# Changing an antibody against a Nitunavirus helix-turn-helix protein

The target is a helix-turn-helix DNA binding domain protein from an unclassified Nitunavirus.

Target sequence: MQSKTTMQILHDHMMAIQKIDWICKRARIHGVDIDDIAEIEEMVDLALGRDKEVREGMKERYGHK

Starting antibody Fv, numbered sequentially along each chain: VH: QVQLVQSGAEVKKPGSSVKVSCKASGGSFSYRAVSWVRQAPGQGLEWMGWILPRYDITNYAQKFQGRVIITADESSNTAYMELNSLKSEDTAVYYCAKGIRVISGFSGYEYIFALDIWGQGTMVTVSS VL: DIVLTQTPLSLPVSLGDQASISCRSSQSLLDSDGINRLHWYLQKPGQSPKLLIYKASDRDSGVPDRFSGSGSGTDFTLKISRVEAEDLGVYFCSQDDRSARLTFGAGTKLELK

In silico complex, binder last:
Amino acid sequence: MQSKTTMQILHDHMMAIQKIDWICKRARIHGVDIDDIAEIEEMVDLALGRDKEVREGMKERYGHK
Amino acid sequence: QVQLVQSGAEVKKPGSSVKVSCKASGGSFSYRAVSWVRQAPGQGLEWMGWILPRYDITNYAQKFQGRVIITADESSNTAYMELNSLKSEDTAVYYCAKGIRVISGFSGYEYIFALDIWGQGTMVTVSS
Amino acid sequence: DIVLTQTPLSLPVSLGDQASISCRSSQSLLDSDGINRLHWYLQKPGQSPKLLIYKASDRDSGVPDRFSGSGSGTDFTLKISRVEAEDLGVYFCSQDDRSARLTFGAGTKLELK
Repeated sequence: MQSKTTMQILHDHMMAIQKIDWICKRARIHGVDIDDIAEIEEMVDLALGRDKEVREGMKERYGHK
Repeated sequence: QVQLVQSGAEVKKPGSSVKVSCKASGGSFSYRAVSWVRQAPGQGLEWMGWILPRYDITNYAQKFQGRVIITADESSNTAYMELNSLKSEDTAVYYCAKGIRVISGFSGYEYIFALDIWGQGTMVTVSS
Repeated sequence: DIVLTQTPLSLPVSLGDQASISCRSSQSLLDSDGINRLHWYLQKPGQSPKLLIYKASDRDSGVPDRFSGSGSGTDFTLKISRVEAEDLGVYFCSQDDRSARLTFGAGTKLELK
């Protein structure tokens, strides 16, 4: 198991903010879609460092058993 | 506005493989499950499997485990279904379809595998 | 696998009739979140299936209000209050259990007398 470095955390924050900004701009032009919210929540999970836990939960809930 | 466009009809020999494509336009591709469902002539609907493209998570019907491979390419908004070791019983129309995603609670989404958008279907004929 | 049994398999009607189609599940489809994971589709001749009802009773976007779904657990019903010509075709119920594996009923053909 590997923890994120300070530089990786900063990168993830900047990526998340940029992507959320883009999603919001797209939604203003084309209207809000429920999948826009899913995209935003994924970026929030990335920034909060819970993206790995979420992916593992998705595999457990929906993956082939 | 959301559309799924599938590749064209195919005629195959027993023992061969087929790979059907399903390209999404309009709306999100990565955050919805893409299912593959087939229908033999004059028969009902048979679910084969699905993929969650964003997570690269697959689930296959037991009947097709080991013969079907479902993949997705987020950059092209395209899902693929490959069926190997074809038999005459595999003659069918193959559909791709997108599932519904719902908001559940404050912190998550629940997938409901109700298939709200369907492709036009791809006829695959397996004959010797 | 969960087996869905539809009745009747064929339903002859006149236009304007009320129609009722049953779907029975071999196991309860009511999940721990209180959602009945049962969905209804219509397939018109020569067309792809189209979603009508999901979660037992929720109409999909653009589906007329003459379609209604009801039921819970193992017994579900699709009703059409006044059948129109565009309603003719084969109706399928479907389920997606907690394992996210899908099955379909055998279908009910709605056809003119």

All structures and binding effects here are computed, so experiments might tell a different story.

## Step 1: heavy-chain Y55R and T58E

What happens when CDR-H2 takes on charged side chains? Heavy-chain Tyr55 rests against target Arg55 and Met58, while Thr58 grazes target His64.

Result: Predicted affinity falls, and no reliable pose emerges. Arginine may be a poor substitute for a ring beside the target's own arginine, though either change could be responsible.

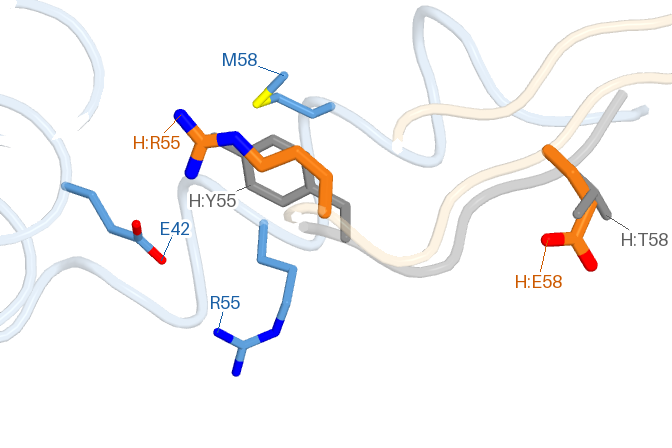
Heavy-chain Y55R and T58E with target Glu42, Arg55 and Met58; old side chains are gray, new ones orange and target residues blue. Each close-up shows one of several predicted models, with close polar atoms joined by dashes; a bond that most other predictions lack is treated as absent in the text.

## Step 2: heavy-chain Y55R and S107F

Does Y55R fare differently with another partner? Heavy-chain Ser107, in CDR-H3, has no lasting target contact.

Result: The modelled interaction gets weaker, again without a dependable pose. Suspicion falls on the shared loss of Tyr55.

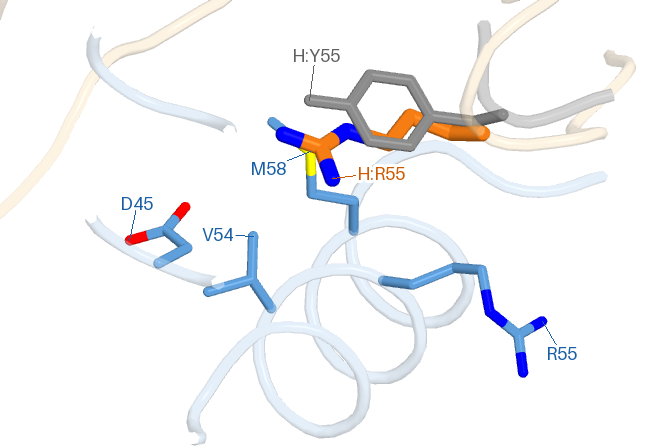
Heavy-chain Y55R with target Asp45, Val54, Arg55 and Met58.

## Step 3: heavy-chain G26V and S107A

Can small nonpolar substitutions matter? Neither heavy-chain Gly26, in CDR-H1, nor Ser107 touches the target consistently.

Result: Predicted affinity rises, and this becomes the working design. Val26 makes no steady contact, and Ala107 only brushes target Val54. Heavy-chain Ile57 gains packing on target Tyr62, while heavy-chain Asn59 loses its hydrogen bond to target His64. These contacts do not clearly explain the gain.

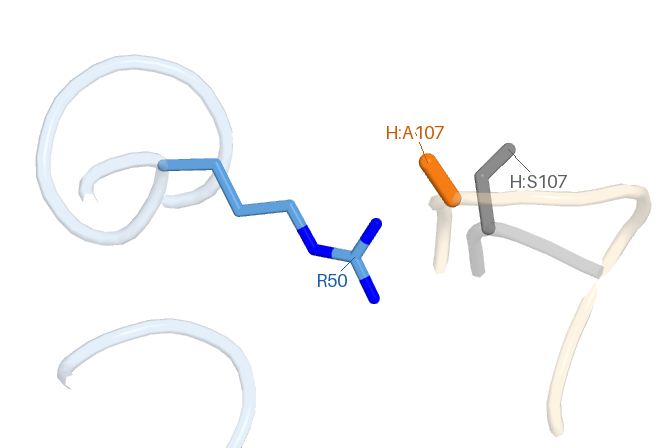
Heavy-chain S107A with target Arg50, the old binder laid onto the new pose.

## Step 4: heavy-chain S28A, I57L, T58R and I103F

What about reshaping all three heavy-chain loops? Ser28 skims target Asp35, and Ile57 packs against target Met58, Lys59 and Tyr62. Thr58 forms a backbone hydrogen bond with target His64, and Ile103 leans on target Glu41.

Result: Predicted affinity holds about level, so the working design stays. Leu57 loses Met58, and Ala28, Arg58 and Phe103 touch the target only lightly. The lost contacts may be dispensable.

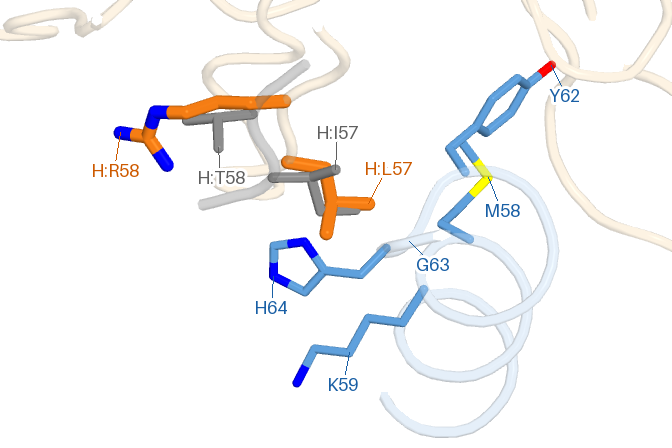
Heavy-chain I57L and T58R with target Met58, Lys59, Tyr62 and His64.

## Step 5: heavy-chain I103T and E110Y

How does CDR-H3 respond to hydroxyl groups? Heavy-chain Ile103 lies against target Glu41, and Glu110 only grazes target Arg61 and Tyr62.

Result: This is expected to be a stronger binder, and both changes carry forward. Thr103 hydrogen-bonds to Glu41 and Tyr110 packs on Arg61, although heavy-chain Lys98 loses a salt bridge to target Asp35. A donor plausibly suits the carboxylate, and a ring the flat face of arginine; either could supply the gain.

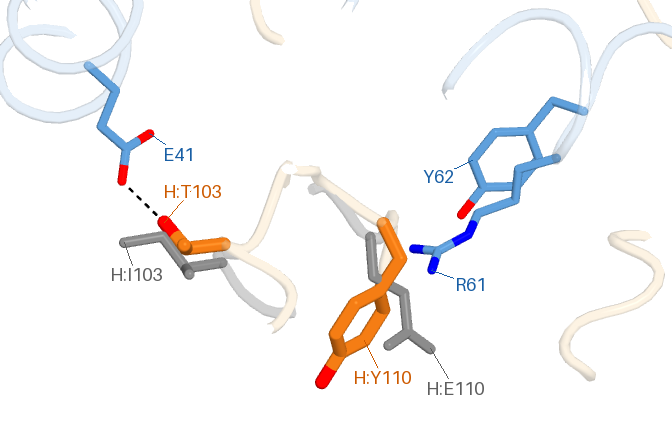
Heavy-chain E110Y and I103T with target Glu41, Arg61 and Tyr62.

## Step 6: heavy-chain Y55R, I57V, T58Q and A107F

Does the updated design accept Y55R in wider company? Heavy-chain Tyr55 now also hydrogen-bonds to target Glu42, and Ile57 contacts target Lys59 and Tyr62. Thr58 has no steady partner, and Ala107 brushes target Arg50 and Val54.

Result: Predicted affinity falls sharply, with no trustworthy pose. Losing Tyr55 is again a suspect, as is the bulk of Phe107.

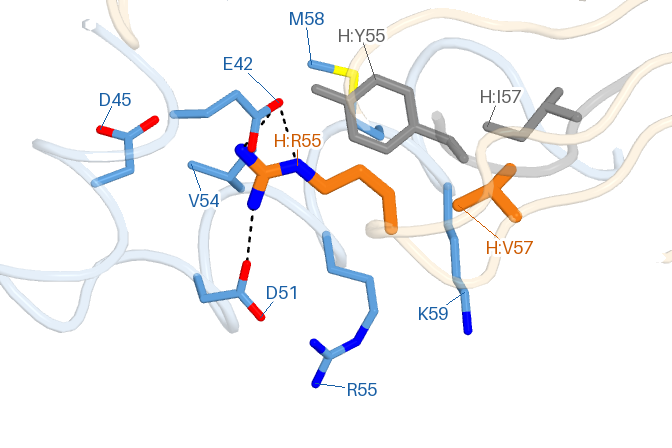
Heavy-chain Y55R and I57V with target Glu42, Arg55, Met58 and Lys59.

## Step 7: heavy-chain T103K and light-chain D60F

Would a positive charge suit position 103? Heavy-chain Thr103 hydrogen-bonds to target Glu41, while light-chain Asp60 has no regular contact.

Result: The modelled interaction weakens, and the pair is dropped. Lys103 sits near target Arg50, and Phe60 finds no partner. Heavy-chain Lys98 regains target Asp35; heavy-chain Tyr109 gains packing on target Asp45 but loses a backbone hydrogen bond with target Arg61. Repulsion from Arg50 may hurt in this pose, though D60F could also contribute.

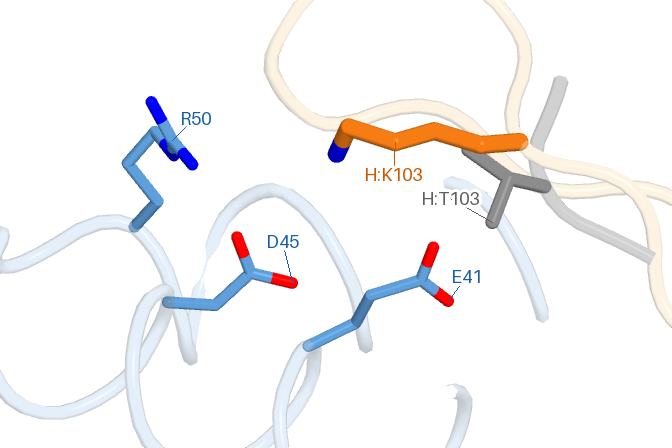
Heavy-chain T103K with target Glu41, Asp45 and Arg50.

## Step 8: heavy-chain Y31F, R32T and Y55G, light-chain A100S

How much do the polar groups in CDR-H1 and CDR-H2 matter? Heavy-chain Tyr31 covers target Ala38, Glu39 and Glu42, and Arg32 forms a salt bridge with target Asp35. Tyr55 holds its usual contacts, and light-chain Ala100 has no steady ones.

Result: A much weaker binder is expected, and its placement is uncertain. Removing both the salt bridge and the Tyr55 side chain is a likely cause.

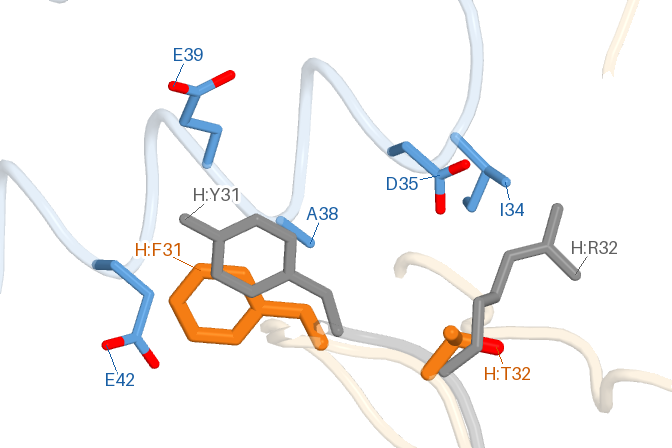
Heavy-chain Y31F and R32T, laid onto the earlier pose, with target Asp35, Ala38, Glu39 and Glu42.

## Step 9: heavy-chain Y55H, N59R, K98G and Y109F

Can other rings stand in for tyrosine? Besides Tyr55, this replaces heavy-chain Tyr109, which packs on target Glu41, Val54 and Met58 and hydrogen-bonds to Asp45 and, through backbone, Arg61. Heavy-chain Asn59 has no stable contact, and Lys98 grazes target Asp35.

Result: Predicted affinity drops steeply, leaving no convincing pose. Neither new ring has tyrosine's hydroxyl, which may matter beside the target's acids, but the other changes cloud the cause.

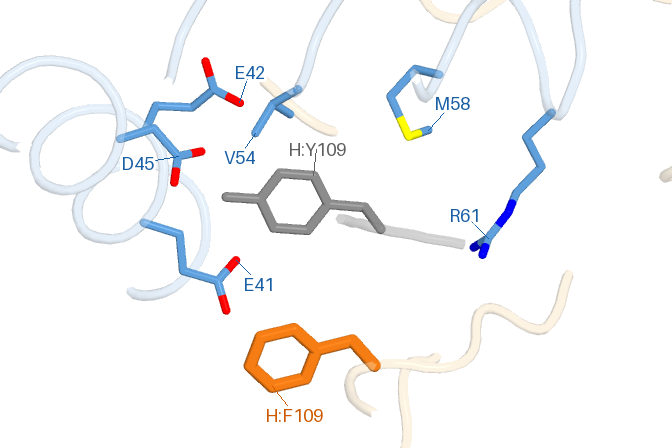
Heavy-chain Y109F, laid onto the earlier pose, with target Glu41, Asp45, Val54 and Met58.

## Step 10: heavy-chain R32S and L52R

Can an arginine move between loops? Heavy-chain Arg32 pairs with target Asp35, and Leu52 rests on target Tyr62.

Result: The modelled interaction gets far weaker, and the pose is unresolved. Serine cannot form the salt bridge, and arginine probably suits the nonpolar contact poorly.

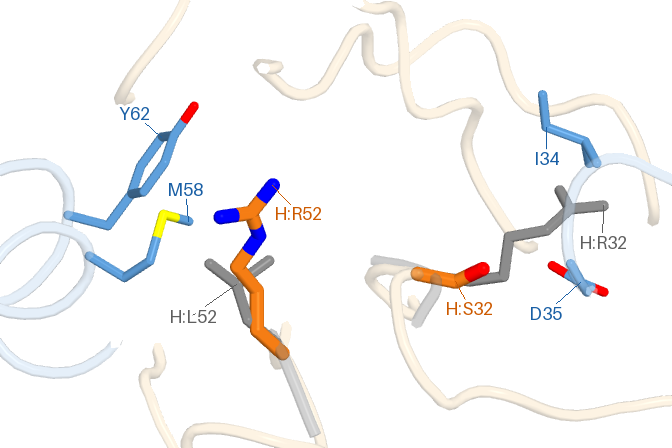
Heavy-chain L52R and R32S, laid onto the earlier pose, with target Asp35, Met58 and Tyr62.

## Step 11: heavy-chain Y55L, T58S, Y109V and Y111H

What if the tyrosines around target Met58 shrink? Heavy-chain Tyr55, Tyr109 and Tyr111 all pack against it, and Tyr111 also engages target Tyr62 through packing and a backbone hydrogen bond. Heavy-chain Thr58 has no steady contact.

Result: Predicted affinity plunges, with no credible pose. Smaller side chains probably leave Met58 poorly enclosed.

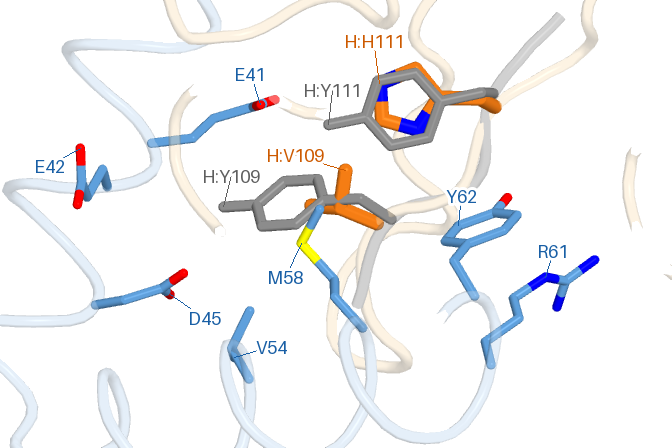
Heavy-chain Y109V and Y111H with target Asp45, Val54, Met58 and Tyr62.

## Step 12: heavy-chain I100Y and Y109L

Can a ring shift along CDR-H3? Heavy-chain Ile100 just reaches target Ile34, while Tyr109 spans the acidic and nonpolar residues from target Glu41 to Met58.

Result: This is expected to bind much more weakly, and it cannot be placed reliably. Leucine lacks both ring and hydroxyl, which may explain the loss, though Tyr100 could also crowd the interface.

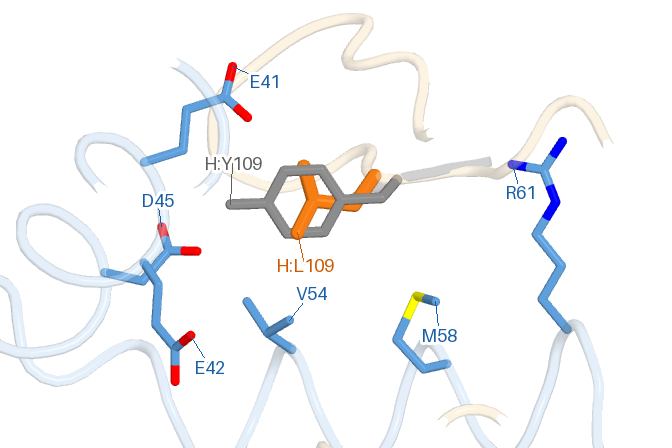
Heavy-chain Y109L with target Glu41, Asp45, Val54 and Met58.

## Step 13: heavy-chain L52A, I57R, T103I and Y109S

Is a hydroxyl alone enough at heavy-chain Tyr109? This step also replaces Leu52 and Ile57, which both touch target Tyr62, and reverts Thr103, the partner of target Glu41.

Result: Predicted affinity falls a long way, without a settled pose. Serine is probably too short to do tyrosine's job, but the other losses prevent a clean test.

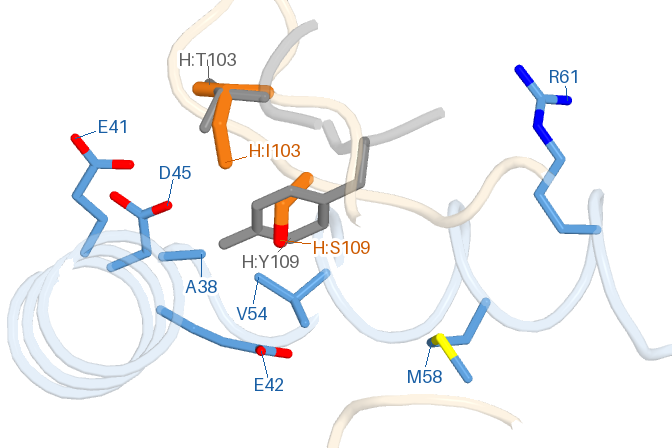
Heavy-chain Y109S and T103I with target Glu41, Asp45, Val54 and Met58.

## Step 14: heavy-chain S28I, R32K, R101L and Y111S

How replaceable are the arginines facing the target's acids? Heavy-chain Arg32 pairs with target Asp35, which Ser28 grazes. Arg101 forms salt bridges with target Glu41 and Glu42 and hydrogen-bonds to the Ala38 backbone. Tyr111 packs on target Met58 and Tyr62.

Result: The modelled interaction weakens greatly, and no firm pose is found. Losing the charge at 101 or the ring at 111 seems likelier to blame than the charge-preserving R32K.

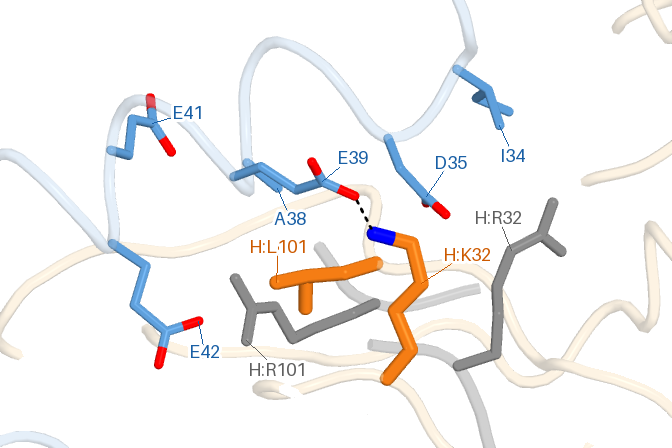
Heavy-chain R101L and R32K with target Asp35, Ala38, Glu41 and Glu42.

## Step 15: heavy-chain Y31S, R32K, R101K and T103K

What do lysines and a smaller residue 31 do here? Heavy-chain Tyr31 covers target Ala38, Glu39 and Glu42. Arg32 pairs with target Asp35, Arg101 with Glu41 and Glu42, and Thr103 with Glu41.

Result: Predicted affinity rises sharply, making this the working design. The pose shifts, and Ser31 hydrogen-bonds to target Glu39. Lys32 forms salt bridges with target Asp33, Asp35 and Glu39, despite nearby Arg26. Lys101 pairs with Glu42, and Lys103 with Asp45. Heavy-chain Gln1 gains contacts with target His30, Gly31 and Asp33, while Tyr109 loses its backbone bond with Arg61.

The shift may let the lysines reach more acids, which would explain why Lys103 fares differently than in step 7. No single change can take the credit.

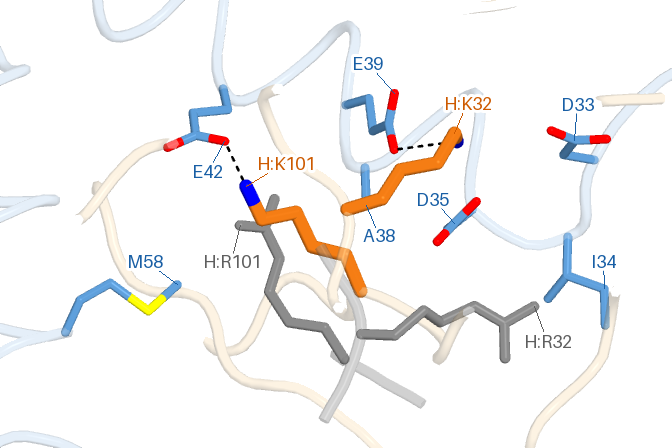
Heavy-chain R101K and R32K with target Asp33, Asp35, Glu39 and Glu42.

## The overall design

The best design comes from step 15 and is expected to be a far stronger binder than the start. It carries heavy-chain G26V, Y31S, R32K, R101K, I103K, S107A and E110Y.

Final sequence: VH: QVQLVQSGAEVKKPGSSVKVSCKASVGSFSSKAVSWVRQAPGQGLEWMGWILPRYDITNYAQKFQGRVIITADESSNTAYMELNSLKSEDTAVYYCAKGIKVKSGFAGYYYIFALDIWGQGTMVTVSS VL: DIVLTQTPLSLPVSLGDQASISCRSSQSLLDSDGINRLHWYLQKPGQSPKLLIYKASDRDSGVPDRFSGSGSGTDFTLKISRVEAEDLGVYFCSQDDRSARLTFGAGTKLELK

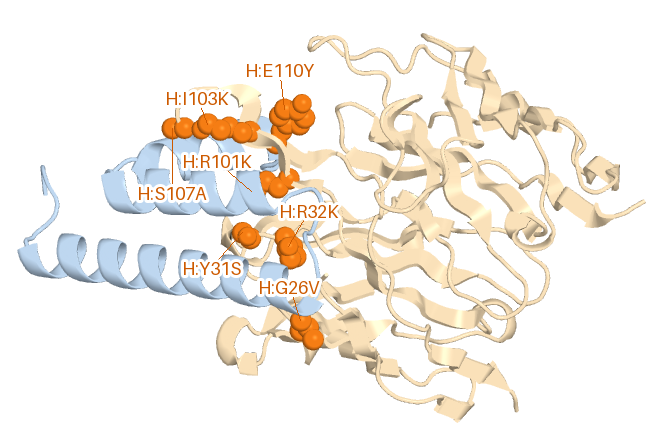
The final complex, with the target pale blue, the binder pale orange and changed side chains as orange spheres.

## What this target wants

The predictions favor positive side chains along the target's acidic stretch from Asp33 to Asp45. Lysines at heavy-chain 32, 101 and 103 serve together with a small hydrogen-bonding residue at 31, provided the pose directs Lys103 toward Asp45 rather than Arg50.

They also favor tyrosines at heavy-chain 55, 109 and 111 around target Met58, with Tyr55 and Tyr109 hydrogen-bonding to Glu42 and Asp45. Heavy-chain Trp50, Leu52 and Ile57 provide nonpolar packing on target Tyr62, and Tyr110 lies against target Arg61.

Avoid replacing the tyrosines around Met58, removing the charge at 32 or 101, or putting arginine at 52 or 57. Every such variant has lower predicted affinity, although each also carries other changes.